Substitutions in a nanobody against the heme-degrading monooxygenase HmoA

The target is HmoA from Betaproteobacteria: MRQATRENTPENAANNAKKQTRDTVRYDAQTFAHLQTGYAMYTSTFIFATRQLDERFYRLDETIATAAKAIPGYLGEESWENASTGLTSNVYYWASLEALQALMQHPAHLEAKAAQANWLDGYQVIISEVLRTYGDAGFLHPAATHQVQGGPTAQAAPPAP

The starting nanobody, numbered sequentially rather than by an antibody scheme: EVQLVESGGGLVKPGGSLRLSCAASGFTVSDALMAWFRQAPGKEREFVSAIQVGTRTRYVDSVKGRFTISRDNAKNSLYLQMNSLRAEDTAVYYCAARVSPGRSGRPRTYWGQGTLVTVSS

Computed backbone of the complex, before any changes:
Amino acid sequence: MRQATRENTPENAANNAKKQTRDTVRYDAQTFAHLQTGYAMYTSTFIFATRQLDERFYRLDETIATAAKAIPGYLGEESWENASTGLTSNVYYWASLEALQALMQHPAHLEAKAAQANWLDGYQVIISEVLRTYGDAGFLHPAATHQVQGGPTAQAAPPAP
Amino acid sequence: EVQLVESGGGLVKPGGSLRLSCAASGFTVSDALMAWFRQAPGKEREFVSAIQVGTRTRYVDSVKGRFTISRDNAKNSLYLQMNSLRAEDTAVYYCAARVSPGRSGRPRTYWGQGTLVTVSS
């Protein structure tokens, strides 16, 4: 902030420009290091628009889900649908990129990827690193094991019996 | 039917130790994400520790180095060894499991009834 009307010099302008150019570097590297708790978490998200599904699709989907649970580094999964858009989202949680890649290279996953046009009108894959999670302990979610120490301010009591 | 029953709570002096147990039925503990949560009087329930499918474990920072989560597949039970206890650890401790009924069933969270741990002079 400075500006300073009485301290406005070319040196200050050049420093601001360099600072702005380096914002990407600061944002990428130091933010990730600062927020990690020693428990890395990654997600692989497959979003798809279903056209028609058959027995082969369900068999491959079941095989993929079973294989994922056997990979060291699997943390959990969830699936949800949006009825108004017709989209389904399958989310897998991983302790490492190596674990995530092991599923992506599994034969059943590769077969499903090669044949996806038989079933889907489209899909999107998103690979993410989780910077931070927090919650109210209302249910046990895979991300609950990655929560930042010191507690989020918005925690709610768990459901009573 | 899934059931979780905690035991092992009690009164202990600061610096002492307790071991909590959670006996599970209706599912196999090695097939589920299992965890301990705690709720102090007047506070929200908070995460303490978890053990994943497999052997990977996690802890909230305030208990790292003092608490150890484990399971015994033969007894189908989850444990929490609590050492170097502090007044701040006073809470009702709950066992939790994320279980999928059958092969394609939607995961559900099951809770025990809780066991009270009091750390006091």
């Amino acid at each position: 902030m400075r500006q300073a009307t009485r301290e406005n010099t070319p040196e200050n302008a050049a420093n601001n420009a360099k600072k702005q150019t380096r914002d990407t570097v600061r944002y990428d590297a130091q933010t990730f290091a600062h927020l990690q708790t020693g428990y890395a978490m990654y997600t692989s998200t497959f979003i798809f628009a279903t056209r028609q599904l058959d027995e082969r699709f369900y068999r491959l989907d079941e095989t993929i889900a079973t294989a994922a649970k056997a990979i060291p580094g699997y943390l959990g999964e969830e699936s949800w649908e949006n009825a108004s858009t017709g989209l389904t989202s399958n989310v897998y949680y991983w302790a490492s990129l190596e674990a995530l890649q092991a599923l992506m290279q599994h034969p059943a996953h590769l077969e499903a990827k090669a044949a996806q046009a038989n079933w889907l009108d489209g899909y999107q894959v998103i690979i993410s690193e989780v910077l931070r999670t927090y919650g109210d302990a209302g249910f046990l979610h895979p991300a609950a094991t990655h929560q930042v120490q010191g507690g989020p301010t918005a925690q709610a009591a768990p459901p009573a019996p | 039917e899934v059931q979780l029953v905690e035991s092992g709570g009690g009164l202990v002096k600061p610096g002492g130790s307790l071991r909590l147990s959670c006996a599970a039925s209706g599912f196999t503990v090695s097939d589920a994400l299992m965890a301990w949560f705690r709720q102090a009087p007047g506070k929200e329930r908070e995460f303490v520790s978890a053990i994943q499918v497999g052997t990977r474990t996690r802890y909230v920072d305030s208990v790292k180095g003092r608490f150890t989560i484990s399971r015994d597949n033969a007894k189908n039970s989850l444990y929490l060894q609590m050492n170097s206890l502090r007044a701040e650890d006073t809470a009702v401790y709950y066992c939790a499991a994320r279980v999928s009924p059958g092969r394609s069933g939607r995961p559900r969270t099951y809770w025990g009834q809780g066991t009270l741990v009091t750390v006091s002079s």

All structures and changes in binding described here come from computation, not experiment.

Q: What happens when the starting nanobody takes two CDR2 substitutions, glutamine 52 to methionine and threonine 57 to tyrosine?

A: Predicted affinity is about the same. Met52 keeps the glutamine's contact with target Leu75 and adds Thr145. Thr57 only grazes target Tyr39, whereas Tyr57 lies against target Arg6 and Asn8 in a shifted pose. The added contacts bring no net benefit, and the starting sequence remains the working design.

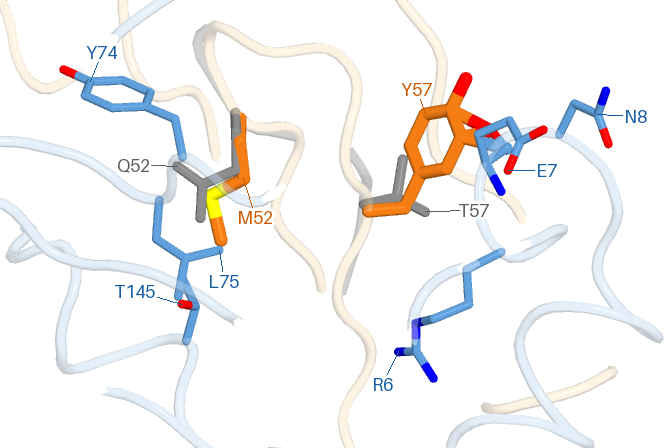
Glutamine 52 to methionine and threonine 57 to tyrosine, with the old binder laid onto the new pose, old side chains gray, new ones orange, and target residues including Arg6, Asn8, Leu75 and Thr145 blue. These views use one predicted model apiece and draw its polar contacts as dashes; the description keeps to bonds found in a majority of the models.

Q: How does changing arginine 98 to lysine in CDR3 affect the complex?

A: The variant is predicted to bind far worse. Arg98 hydrogen-bonds to the backbone of target Glu77 and Leu140 and rests against Leu140 and Pro142. With lysine, the nanobody cannot be placed reliably. Positive charge alone seems insufficient, probably because lysine lacks the reach and spread of donors that arginine's guanidinium group offers.

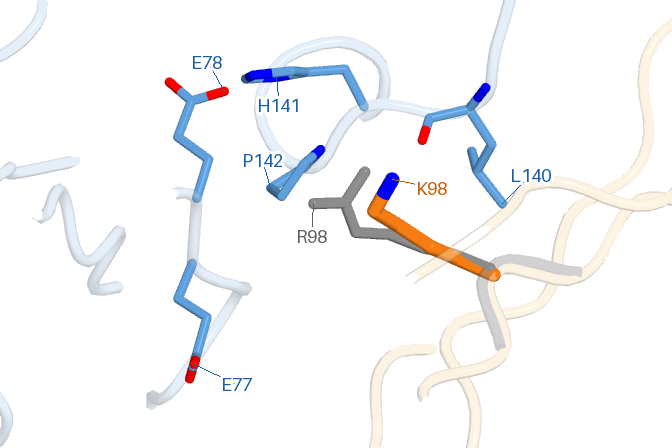
Arginine 98 to lysine, laid onto the earlier pose beside target Glu77, Leu140 and Pro142.

Q: What follows from changing arginine 56 to phenylalanine in CDR2?

A: The modelled interaction gets stronger, and Phe56 joins the working design. Arg56 touches target Ala95, while the ring also covers Gly73 and Leu75, a largely nonpolar patch that plausibly suits it better than a charge. As the pose shifts, binder Gln52 gains a hydrogen bond to the backbone of target Leu75, and binder Arg58 meets the same leucine.

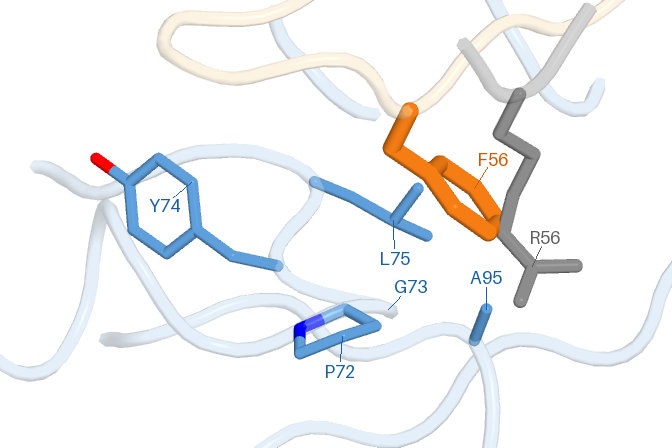
Arginine 56 to phenylalanine, with target Gly73, Leu75 and Ala95.

Q: Next door in CDR2, what is the effect of threonine 55 to glycine?

A: This variant comes out ahead in the prediction and is carried forward. Neither residue holds a lasting contact with the target, so contacts do not explain the gain. The pose moves, and glycine may let the loop adopt a backbone shape that threonine resists.

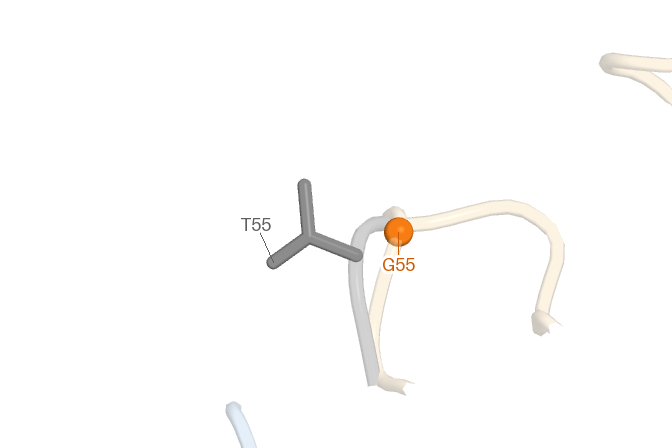
Threonine 55 to glycine, with no target residue near enough to be drawn.

Q: How does the design fare with arginine 58 to phenylalanine, also in CDR2?

A: Predicted affinity is much lower, so Arg58 stays. The arginine lies against target Tyr39 and Leu75, and the ring trades Tyr39 for Thr145. In the altered pose, binder Tyr59 loses its backbone hydrogen bond to target Tyr39, and binder Val60 leaves target Gln147. In this version of the loop, the ring apparently cannot repay those losses.

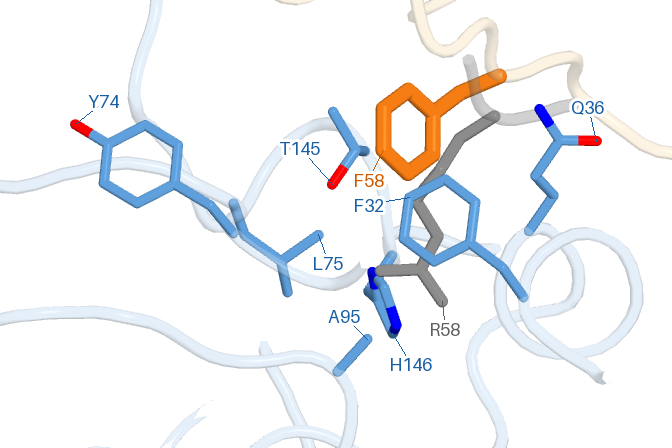
Arginine 58 to phenylalanine, with target Leu75, Thr145 and His146.

Q: What does arginine 103 to glycine do in CDR3?

A: It is predicted to destabilize the complex greatly and is not kept. Arg103 forms a salt bridge with Asp61 on a target helix, whereas glycine merely brushes target Asp61, Ala65 and Glu77. The pose shifts, and contacts with target Tyr74, Leu75 and Gln147 are lost elsewhere. This acidic area seems to need a polar partner from CDR3.

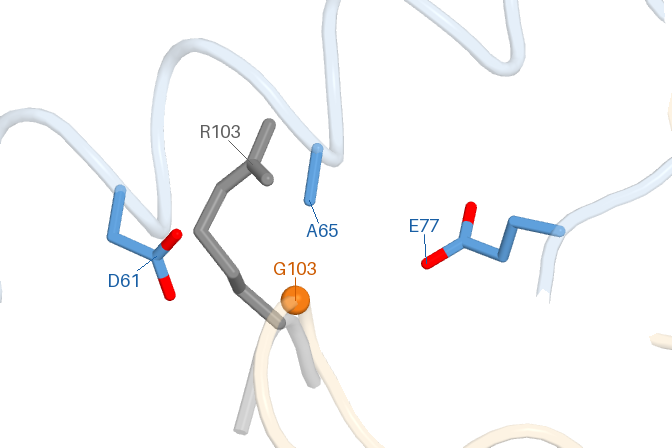
Arginine 103 to glycine near target Asp61, Ala65 and Glu77, with the old binder laid onto the new pose.

Q: What is the result of changing arginine 98 to phenylalanine?

A: The variant falls far behind in the prediction, with no dependable binding pose. A phenyl ring could in principle cover target Leu140 and Pro142, but it cannot donate arginine's hydrogen bonds to the target backbone. Together with the lysine result, this suggests that neither bulk nor charge alone replaces Arg98, which stays.

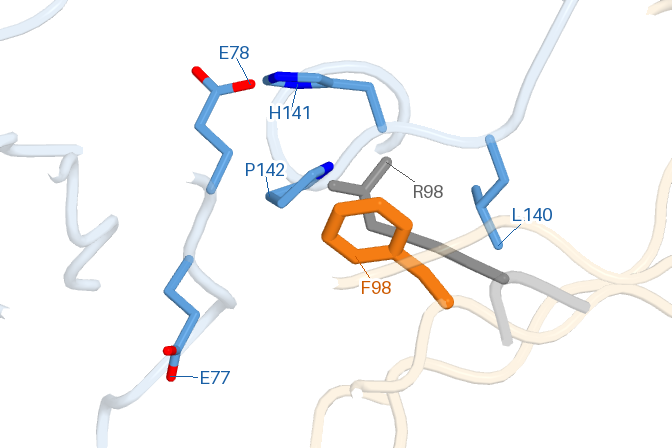
Arginine 98 to phenylalanine, with target Glu77, Leu140 and Pro142.

Q: In CDR2, how does glutamine 52 to alanine compare with the working design?

A: It is predicted to bind better, and Ala52 is adopted. Alanine still touches target Leu75 but gives up the hydrogen bond to its backbone and the contact with Tyr74. Elsewhere, binder Val60 leaves target Gln147, binder Leu33 reaches target Pro142, and binder Arg58 gains target Thr145 and a hydrogen bond to the Ala40 backbone. A small residue here may let its neighbors settle more favorably.

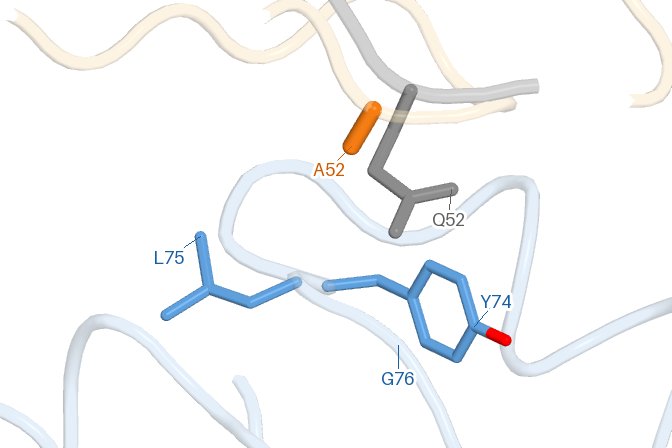
Glutamine 52 to alanine, with target Tyr74, Leu75 and Gly76.

Q: What happens when phenylalanine 56 to leucine is paired with arginine 58 to phenylalanine?

A: Predicted affinity is higher, and both substitutions enter the working design. Position 56 moves from target Gly73, Leu75 and Ala95 to Pro72 and Pro152. Phe58 loses arginine's hydrogen bond to target Ala40 but keeps Tyr39, Leu75 and Thr145 and adds Val148, Gly151 and Pro152, a mostly nonpolar setting for a ring.

In the new pose, binder Thr57 hydrogen-bonds to the backbone of target Thr153 and Ala154, and binder Val53 meets target Tyr74, while binder Ala52 and Tyr59 lose contacts. Phe58 alone does much worse beside Phe56 and Gln52, so its value appears to depend on the surrounding loop, and neither substitution can take sole credit.

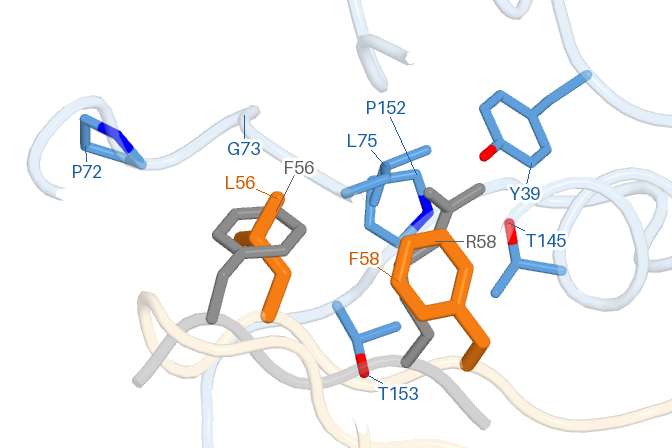
Phenylalanine 56 to leucine and arginine 58 to phenylalanine, with target Tyr39, Pro72, Leu75, Thr145 and Pro152.

Q: At the two ends of CDR3, what comes of alanine 96 to tyrosine with threonine 109 to glycine?

A: The modelled interaction gets much weaker, and neither is kept. Ala96 and Thr109 both sit against target Leu140, and Thr109 also hydrogen-bonds to its backbone and touches Phe139. The variant has no trustworthy pose. Tyrosine may crowd the leucine, or glycine may remove needed support, but the two effects cannot be separated.

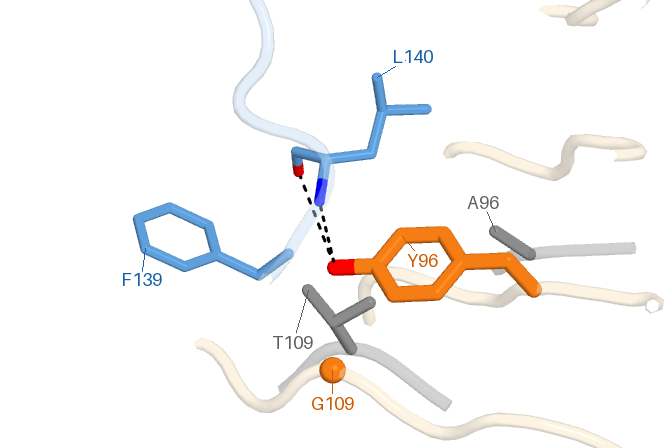
Alanine 96 to tyrosine and threonine 109 to glycine, with target Phe139 and Leu140.

Q: How does a variant combining leucine 56 to glutamate and arginine 103 to glycine fare?

A: It comes out behind in the prediction and is set aside. Glu56 gives up target Pro72 and Pro152 and only skims Gly73 and Ala95, while Gly103 loses the salt bridge to target Asp61. The shifted pose adds contacts elsewhere but breaks the hydrogen bonds of binder Thr57. Either substitution could contribute to the decline.

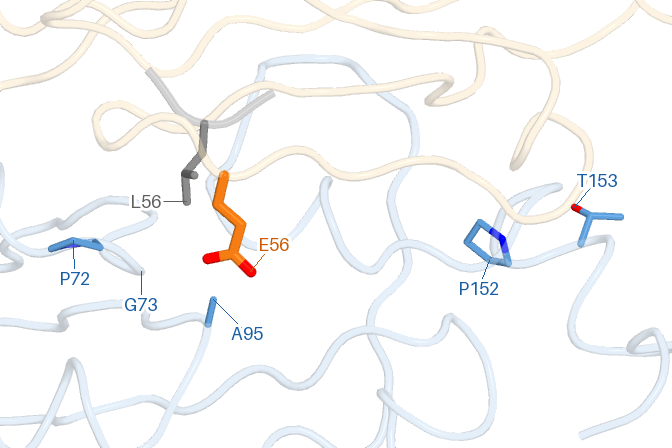
Leucine 56 to glutamate, with target Pro72, Gly73, Ala95 and Pro152.

Q: What about leucine 56 to alanine on its own?

A: Predicted affinity is lower, so Leu56 stays. Alanine scarcely reaches target Pro72 and loses Pro152. Binder Thr57 again loses its hydrogen bonds, and binder Phe58 leaves target Gly151, although new contacts form with target Tyr39 and Gln147. A larger nonpolar side chain at 56 probably helps hold the target loop around Pro152 against CDR2.

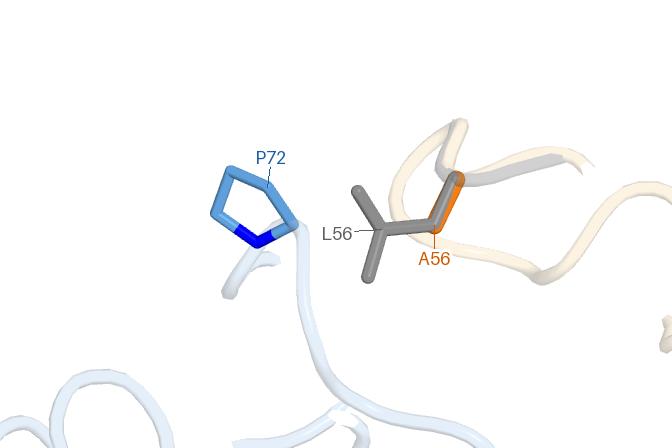
Leucine 56 to alanine beside target Pro72, with the old binder laid onto the new pose.

Q: What is the effect of alanine 97 to lysine in CDR3?

A: The variant is predicted to bind worse, and Ala97 remains. Both residues make only glancing contact with target Leu140. Farther along the loop, binder Ser100 and Pro101 gain contacts with target Glu77, Glu78 and Trp80, while binder Arg103 fits less closely against target Asp61. Lysine may disturb the loop's shape, but the contacts give no clear explanation.

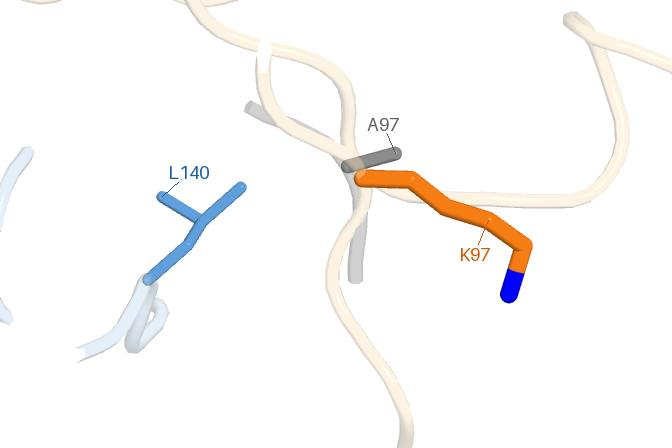
Alanine 97 to lysine, with target Leu140.

Q: What happens with arginine 103 to asparagine together with glycine 105 to arginine?

A: The pair is predicted to stabilize the complex and is carried forward. Asn103 gives up the salt bridge to target Asp61 but hydrogen-bonds to Glu62, Thr66 and Lys69 along the helix and touches Ala65. The backbone of binder Gly102 also bonds to that lysine.

Where Gly105 has no stable contact, Arg105 forms salt bridges with target Asp61 and Glu77, hydrogen-bonds to Tyr92, pairs backbone to backbone with Ser79, and lies against Glu78 and Asn90. The acidic patch thus keeps a positive partner, which may be why Arg103 can be spared here, though neither substitution is tested alone.

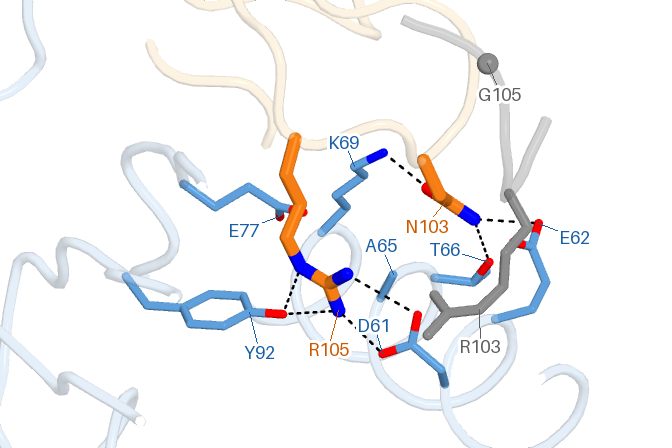
Arginine 103 to asparagine and glycine 105 to arginine, with target Asp61, Glu62, Thr66, Lys69, Glu77 and Tyr92.

Q: How does alanine 96 to valine, at the base of CDR3, affect binding?

A: The modelled interaction is essentially unchanged, and the working design keeps Ala96. Valine rests against target Leu140 just as alanine does. The site seems to have room for a slightly larger nonpolar group without rewarding it.

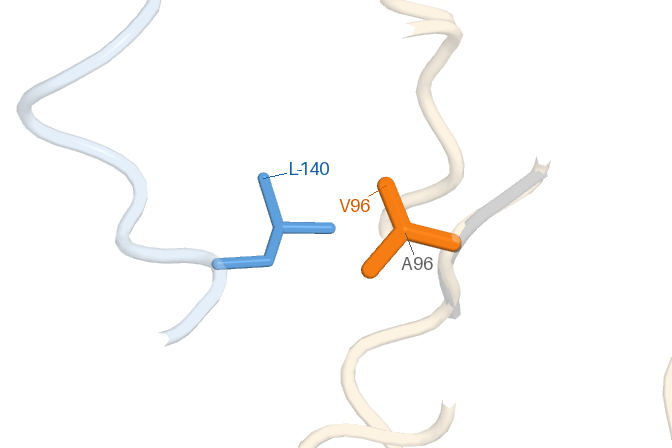
Alanine 96 to valine, with target Leu140.

Q: What follows from threonine 57 to methionine in CDR2 plus arginine 108 to tyrosine in CDR3?

A: The prediction puts this variant behind, and it is dropped. Thr57 hydrogen-bonds to target Thr153 through both backbone and side chain and touches Gln155. Methionine, which has no hydroxyl, only grazes target Tyr39. The shifted pose also costs contacts with target Pro152, Lys69 and Glu62. Neither residue at 108 steadily engages the target, so position 57 is the likelier cause, though this is unproven.

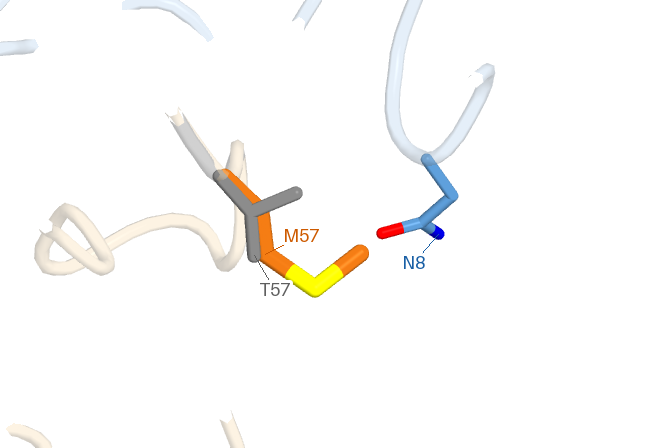
Threonine 57 to methionine near target Asn8, with the old binder laid onto the new pose.

Q: In CDR2, what is the result of alanine 50 to glutamate with alanine 52 to threonine?

A: The modelled interaction gets weaker, so both alanines stay. Glu50 makes fuller contact with target Thr145, while Thr52, like alanine, hardly meets target Tyr74 and Leu75. As the pose moves, binder Tyr59 regains its bond to target Tyr39, but binder Leu56 loses target Pro152 and binder Thr57 loses its bonds to target Thr153. Added bulk or charge may push CDR2 out of position.

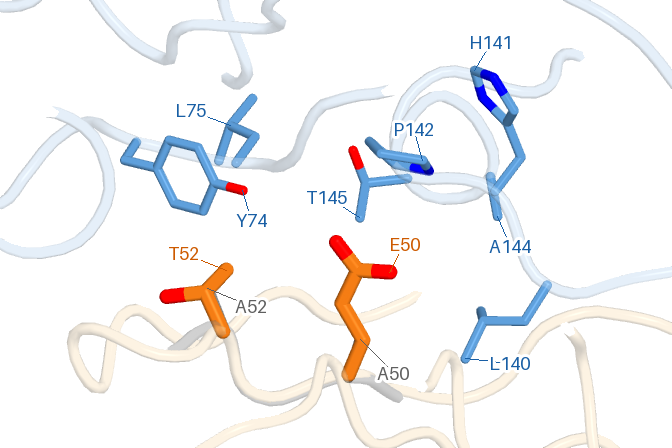
Alanine 50 to glutamate and alanine 52 to threonine, with target Tyr74, Leu75 and Thr145.

Q: What does tyrosine 110 to serine do in CDR3?

A: Predicted affinity stays level, and Tyr110 is retained. Neither side chain has a persistent contact with the target, which probably explains why losing the ring matters little.

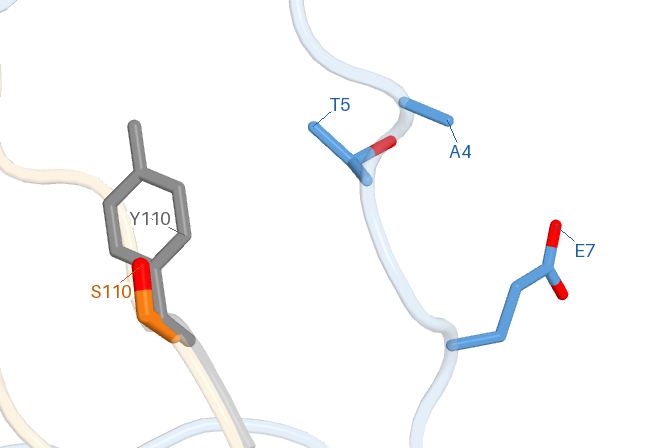
Tyrosine 110 to serine, with target Ala4, Thr5 and Glu7.

The best design overall carries Ala52, Gly55, Leu56, Phe58, Asn103 and Arg105. It has a confidently modelled interface and is predicted to bind far better than the starting nanobody.

Its sequence is: EVQLVESGGGLVKPGGSLRLSCAASGFTVSDALMAWFRQAPGKEREFVSAIAVGGLTFYVDSVKGRFTISRDNAKNSLYLQMNSLRAEDTAVYYCAARVSPGNSRRPRTYWGQGTLVTVSS

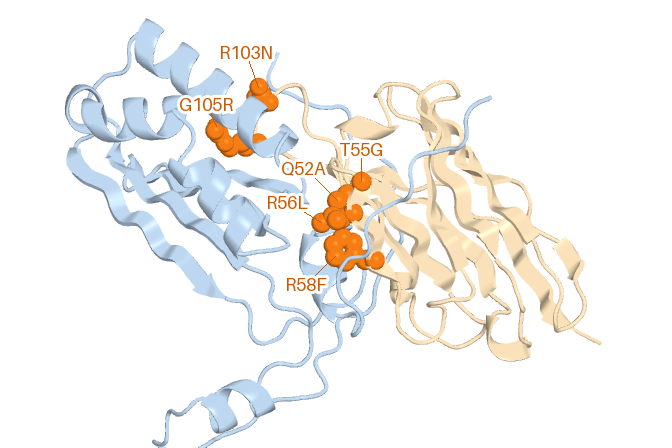
The whole final complex, with the target pale blue, the binder pale orange and side chains that differ from the start as orange spheres.

The predictions favor a binder that surrounds target Phe139, Leu140 and Pro142 with mostly nonpolar groups, supplied here by Leu33, Ala35, Phe37, Ala96, Thr109 and Trp111. They strongly favor arginine at binder position 98, which links that patch to target Glu77 and Glu78. Farther along CDR3, they favor an arginine facing target Asp61, best provided by Arg105 with Asn103 hydrogen-bonding along the helix. In CDR2, the preferred combination is a small residue at 52, glycine at 55, and nonpolar Leu56 and Phe58 flanking a threonine that bonds to the target backbone at Thr153.

The same predictions argue against lysine or phenylalanine at binder position 98, lysine at 97, alanine at 56, and removing Arg103 without another partner for the acidic patch. Tyr96 with Gly109, Glu56 with Gly103, Met57 with Tyr108, and Glu50 with Thr52 are disfavored as pairs. Neighboring CDR2 positions are best judged together, since Phe58 comes out far behind in one setting and belongs to the best predicted design in another.